The target is a HEPN domain-containing protein from Campylobacter concisus.

Target sequence: MKEEELKKFHKDIFELNNAIKELSANPDSKPETINYLTKFIVLQMSGYIDKYIIYLISEFCDRKLETEEAKKFISSHTEKLTNMKSENIKSLFKKFNANWIKNISEHQWISLDEIVKTRHNVAHCKDTDIRLADYMDHFEKTVHTLKIIKNNMI

Starting minibinder sequence: DDDDDDDDRDRRRDARRYDASTEGYRRSLRKAIRLLRERKNSDDSEYTATADELIQRLQEELSD

Backbone model:
């Protein structure tokens, strides 16, 4: 995924947040509709994490690898990454360079894991009470964490 | 939210417009449908099925 596509994905998540807030503020709103949309935005947040990780590896390979065979090999092993929680992300990046995940606090990893855990609960049809503002906060912390990793990879 | 004076003024302006909350709500529903459709084309089949179900529910609300 290209960087511009990730920027659009991030913007779309914020636009969906605004749409949910507008719907919630309207006296005609149906709580069930708001609940479904809130579950969906958490799925989008988890998908963003996965695609950002794939982007970071792809961008590194484009900068540092000279052969198309090597790029293709790494791409084939990373292009289908899904449900990336903190342990998966740490394990993956340590295989490349443990310094890439330096300067990330435990609270930052916990915020990422809240999104991925809730995505799992939503996907398994568990009755989960999701507060949109809490998950937007988790998401912004997670976006910041992903940018720290990007900067460490320079 | 509760502490924002600008929110109070915006609500009053919207209340003074006849085509008000119902038409505003329908515009917000159509915006949500557009956003869901744009993300439906992801390669994750779990997103596609969830997005389709939500779009159908929102379209049913618009038909009311």
């Amino acid at each position: 995924m290209k960087e511009e596509e990730l920027k659009k994905f991030h913007k779309d998540i914020f636009e969906l947040n605004n749409a949910i807030k507008e719907l919630s503020a309207n006296p005609d709103s149906k709580p069930e509709t708001i609940n479904y949309l809130t579950k969906f935005i958490v799925l989008q947040m988890s998908g963003y994490i996965d695609k950002y990780i794939i982007y970071l590896i792809s961008e590194f390979c484009d900068r540092k690898l000279e052969t198309e065979e090597a790029k293709k090999f790494i791409s084939s092993h990373t292009e289908k990454l899904t449900n990336m929680k903190s342990e998966n992300i740490k394990s993956l990046f340590k295989k490349f360079n443990a310094n890439w995940i330096k300067n990330i606090s435990e609270h930052q990893w916990i915020s990422l894991d809240e999104i991925v855990k809730t995505r799992h609960n939503v996907a398994h049809c568990k009755d989960t009470d999701i507060r949109l503002a809490d998950y937007m906060d988790h998401f912004e912390k997670t976006v910041h964490t992903l940018k720290i990793i990007k900067n460490n990879m320079i | 939210d509760d502490d924002d004076d600008d929110d109070d003024r915006d609500r009053r302006r919207d209340a003074r417009r006849y085509d008000a909350s119902t038409e505003g709500y329908r515009r917000s529903l159509r915006k949500a449908i557009r956003l869901l459709r744009e993300r439906k084309n992801s390669d994750d089949s779990e997103y596609t099925a969830t997005a389709d179900e939500l779009i159908q529910r929102l379209q049913e609300e618009l038909s009311d």

All structures and binding outcomes here are predictions from a computational model, and none has been measured experimentally.

The first step is Y25F, in helix 1 of the binder, and predicted binding is essentially unchanged. Phenylalanine lies against the same target residues as tyrosine, L23, N26, D28 and S29, which suggests that the ring does the work and the hydroxyl is dispensable. The starting design remains the parent, the best design so far and the one on which the next substitution is made.

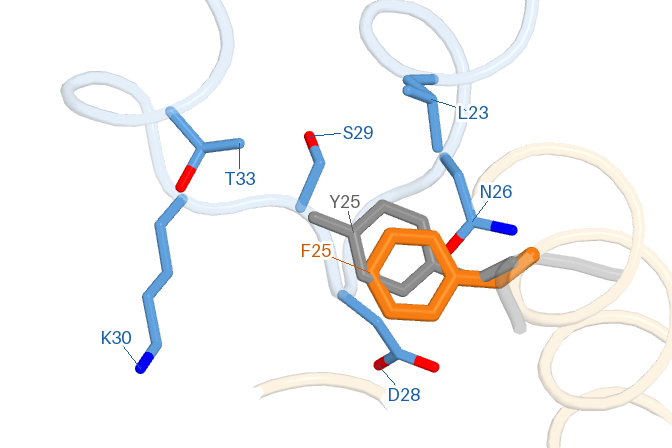
Y25F beside target L23, N26, D28 and S29, with the old side chain in gray, the new one in orange and target residues in blue. Here and below, any dashes link polar atoms that lie close in one sampled model; some don't hold up in repeat predictions, and the text doesn't count them.

L58F, in helix 2, is predicted to destabilize the complex. The leucine only grazes target T33 and L37, and with phenylalanine the model cannot place the binder reliably. There may be too little room for a rigid ring, though an uncertain structure cannot establish that. Leucine stays.

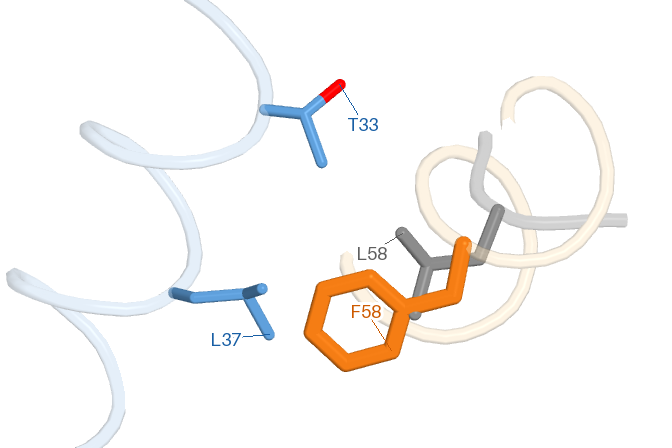
L58F laid onto the earlier design's pose, near target T33 and L37.

T22S, in helix 1, is computed to be neutral. Serine keeps the hydrogen bond that threonine makes to target D28, so the methyl group seems to add little. The parent is unchanged.

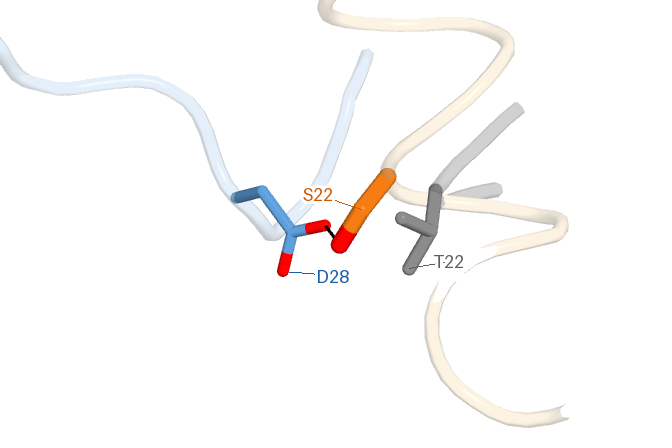
T22S next to target D28.

With L29F, the design is expected to be a weaker binder, and the substitution is dropped. This helix 1 leucine rests against target L23, a natural pairing of aliphatic side chains. The phenylalanine variant has no dependable predicted arrangement, so its contacts cannot tell us what changes.

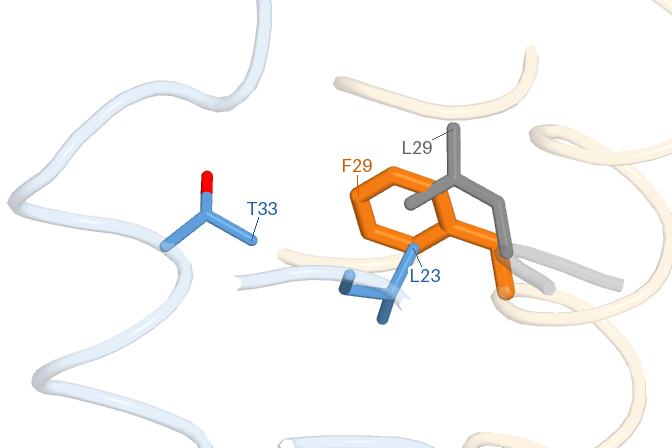
L29F with target L23 and T33.

D64Q, at the binder's C-terminus, makes no real difference to predicted binding. The aspartate forms a salt bridge with target K30, whereas glutamine merely brushes the lysine. An ion pair at a chain end is probably mobile and well solvated, and so worth little. The parent keeps D64.

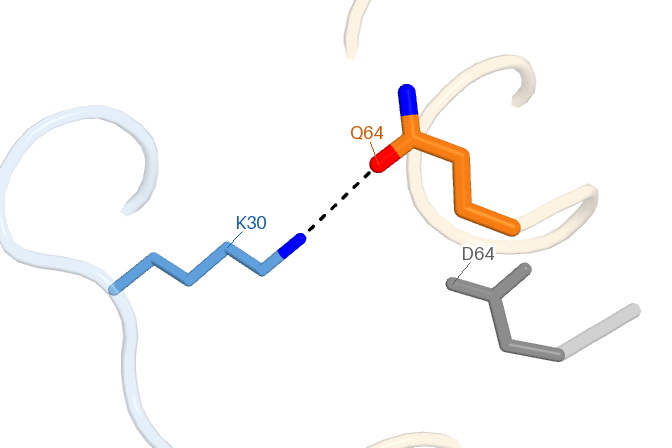
D64Q near target K30.

S21Y, in helix 1, is predicted to bind more weakly. Serine hydrogen-bonds through the backbone to N26 in a target loop, and with tyrosine the binder's placement becomes uncertain. Such a close backbone approach may leave little space for a large side chain. Serine is retained.

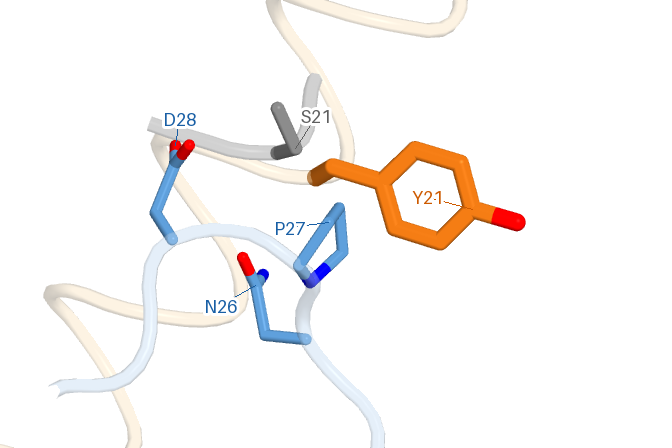
S21Y beside target N26, P27 and D28.

E46W, in the loop between the binder's helices, comes out level with the parent by the score. Glutamate's salt bridge to target R119 gives way to a tryptophan lying against L43, R119 and A123. The added surface contact may just offset the lost charge pair, and the substitution is not kept.

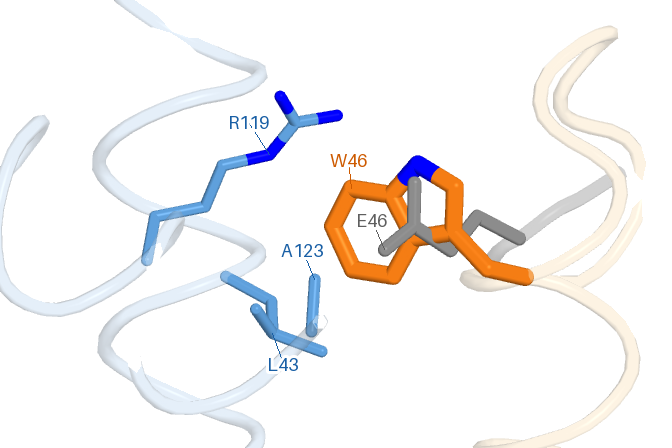
E46W with target L43, R119 and A123.

S28A, in helix 1, is predicted neither to stabilize nor to destabilize the complex. Alanine cannot make the serine's hydrogen bond to target E22, but it touches both E22 and L23. Binder T22 also loses its hydrogen bond to target D28, and binder D44 its salt bridge to target R119, so none of these polar links looks essential. The parent stands.

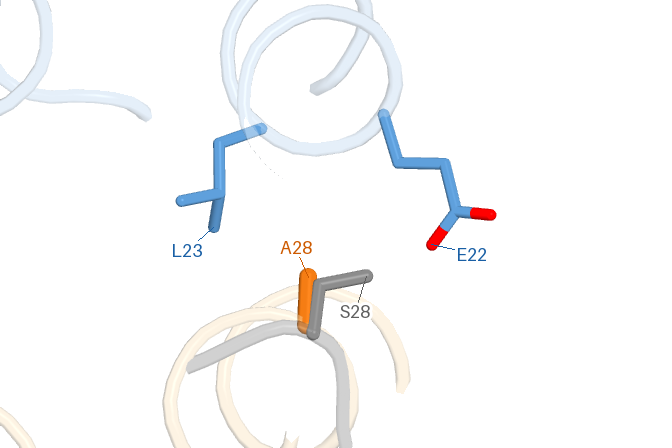
S28A against target E22 and L23.

For K31R, also in helix 1, the computed outcome is about the same as the parent's. Arginine preserves the lysine's contact with target A19 and its salt bridge to E22, and adds a hydrogen bond to the backbone of E15. The extra bond brings no evident gain, and lysine stays.

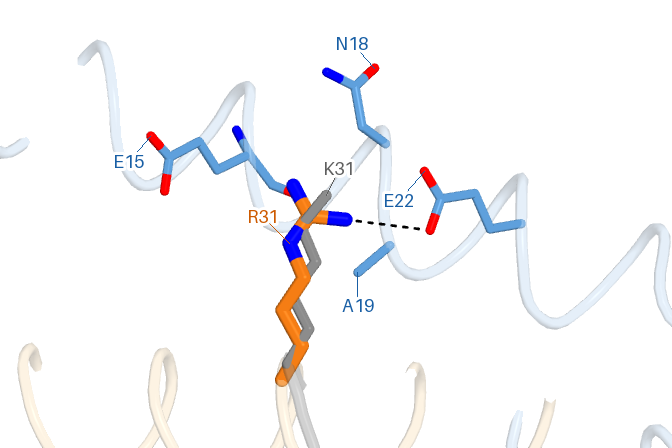
K31R with target E15, A19 and E22.

D64N leaves predicted binding much as it was and is not adopted. The terminal asparagine gives up the salt bridge to target K30 and makes no persistent contact in its place. As with glutamine, the charge here appears to matter little.

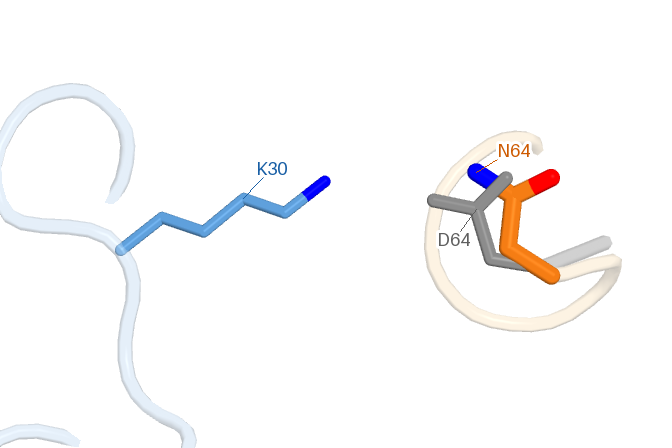
D64N near target K30.

L29Y is expected to bind about as well as the parent. Tyrosine still meets target L23, but the interface shifts around it. Binder L36 and L58 gain contacts with target L37 and T33, respectively, while binder S21 and T22 lose their hydrogen bonds to the target loop and binder Y25 leaves L23. Since tyrosine is tolerated, ring size alone cannot explain the phenylalanine result, and the contacts do not settle the difference. Leucine remains.

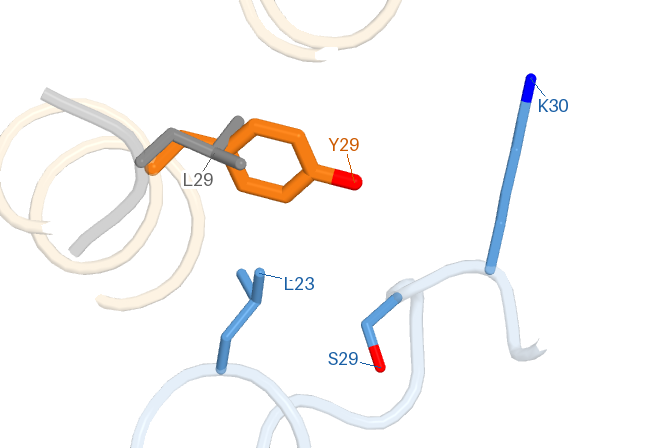
L29Y with target L23, S29 and K30.

D44Y, in the binder's interhelical loop, is predicted to bind more tightly. The aspartate pairs with target R119, whereas tyrosine occupies a different patch, against target F9, G47 and K51. An aromatic ring suits a surface made of a phenylalanine, a glycine and the aliphatic stem of a lysine, and covering it plausibly accounts for the gain. Target R119 now hydrogen-bonds to binder Y47, and binder L36 reaches target L37, although binder D43 comes close to the like-charged target E5. This variant becomes the parent.

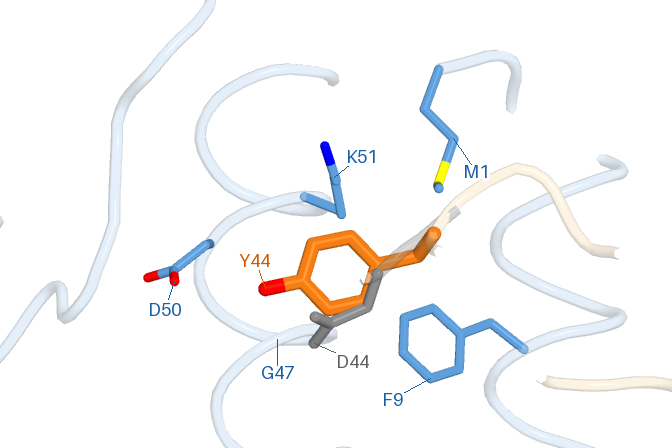
D44Y with target F9, G47 and K51, the old binder laid onto the new pose.

L35I, in helix 1, is computed to be favorable. Isoleucine keeps the leucine's contacts with target E15 and L16 and adds one with D12. Elsewhere, binder R34 forms a salt bridge with target E15, and binder L58 settles against target L37. The two side chains are isomers, so the benefit probably comes from shape, with the β-branch seating the helix a little differently. The parent now carries D44Y+L35I.

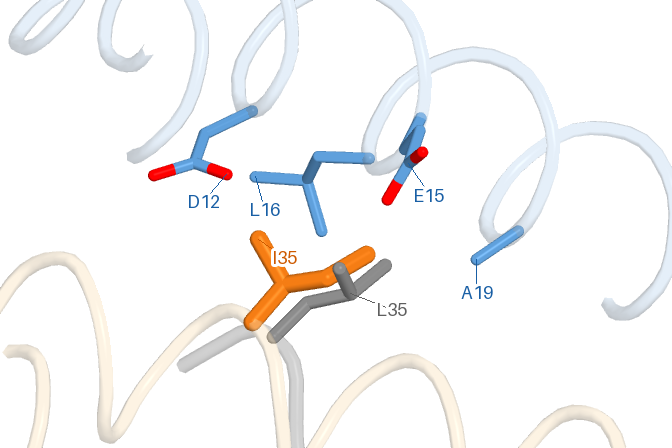
L35I against target D12, E15 and L16.

E61Q, near the end of helix 2, is predicted to destabilize the complex severely. Yet glutamine, like glutamate, lies along target K30 and hydrogen-bonds to T33. The other changes look benign: binder E46 pairs with target R119, and binder D43 moves away from target E5. The contacts therefore do not explain the loss. One possibility is that the negative charge matters beside K30, even without a direct salt bridge. Glutamate is kept.

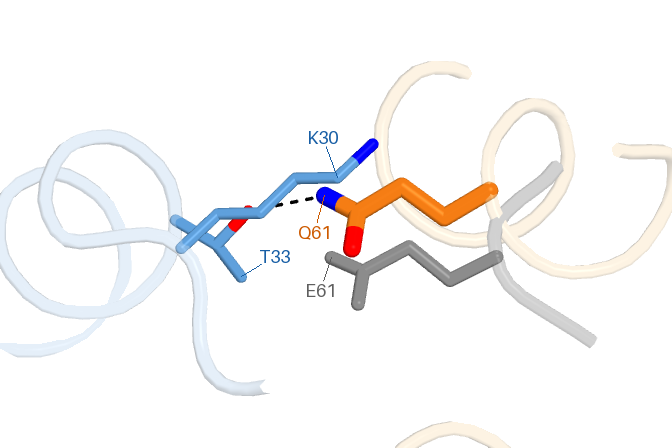
E61Q with target K30 and T33.

E61T is far inferior to the parent by the score, and it is discarded. The shorter threonine holds on to neither target K30 nor T33. Binder S21 and R39 lose their hydrogen bonds to target N26 and Q44, respectively, and binder E38 approaches the like-charged target D12. Glutamine preserves the local contacts and also suffers badly, so the missing carboxylate is the simplest inference that covers both variants.

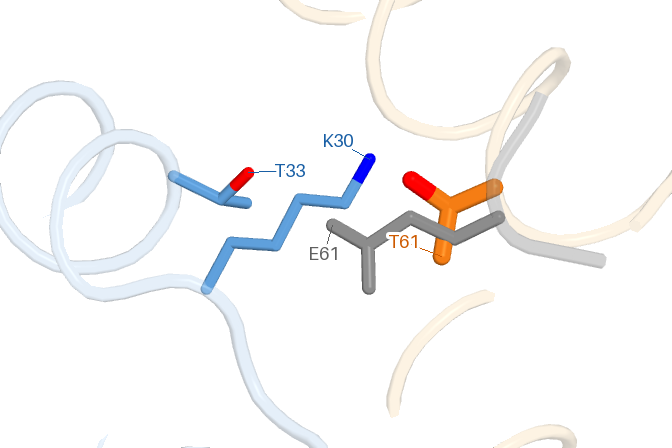
E61T near target K30 and T33.

R39M, toward the end of helix 1, is expected to be a stronger binder. In the parent, arginine lies across target F9, D12, F40 and Q44, with a salt bridge to D12 and a hydrogen bond to Q44. Methionine forgoes both polar bonds and the F40 contact, but still touches F9, D12 and Q44 and reaches L16. A flexible nonpolar chain probably suits this partly hydrophobic site better than a guanidinium group, which is costly to desolvate.

The surroundings adjust too. Binder Y44 hydrogen-bonds to target D12, perhaps standing in for the arginine, and binder S42 hydrogen-bonds to target K8, while binder E38 comes close to D12. The binder's R34, I35 and Y44 lose their contacts with target E15, D12 and G47, respectively, so those interactions seem not to be required. The substitution is carried forward.

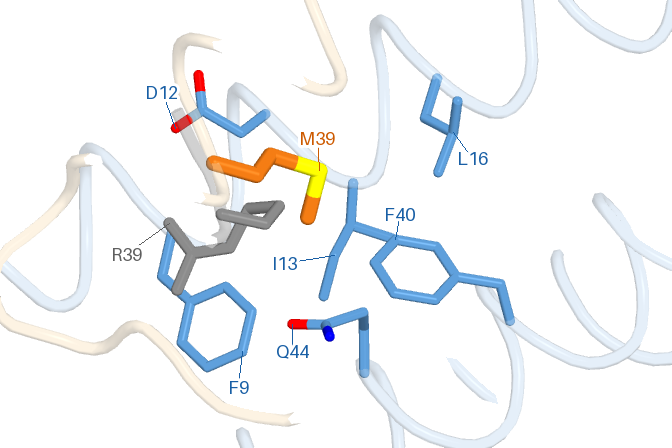
R39M among target F9, D12, L16, F40 and Q44.

The best design overall is thus D44Y+L35I+R39M. It is predicted to bind much more tightly than the starting design, and its interface is modelled with confidence.

Final sequence: DDDDDDDDRDRRRDARRYDASTEGYRRSLRKAIRILREMKNSDYSEYTATADELIQRLQEELSD

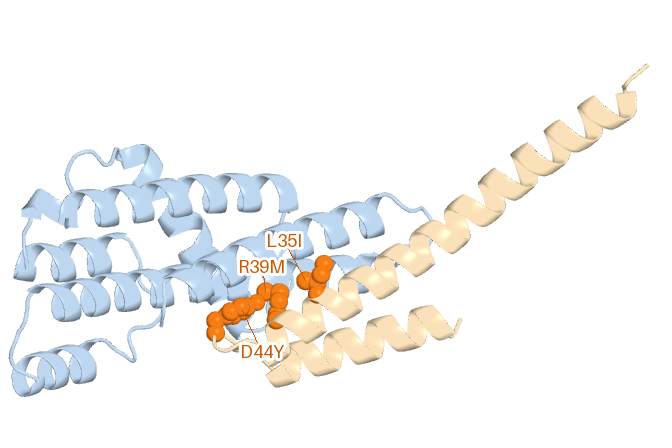
The whole final complex, with the target in pale blue, the binder in pale orange and the side chains that differ from the start as orange spheres.

On this target, the predictions favor well-fitted nonpolar side chains over the helical surface around F9 and L16. That means a β-branched isoleucine at binder position 35, a flexible methionine at 39 and a tyrosine at 44, whose ring covers target F9 and K51 while its hydroxyl can serve D12. Alongside them, binder L36, T50, A51 and L54 gather around target F40, and binder Y47 meets target L43 and R119, although none of these binder positions is varied here.

Toward the other end of the interface, the predictions favor glutamate at binder position 61, beside target K30 and T33, where both neutral replacements are very costly. Either tyrosine or phenylalanine serves at binder position 25, and a small serine suits 21. The substitutions to avoid are those that remove the charge at 61 or put tyrosine at 21 or phenylalanine at 29 or 58, though the structural reasons remain uncertain. Binder positions 22, 28, 31, 46 and 64 tolerate the changes tried without gain, and the salt bridges from 46 and 64 appear expendable. For a charged residue, a visible ion pair is a poor guide to its predicted worth: D44 and R39 each make one and are better replaced, while E61 makes none and is the costliest to change.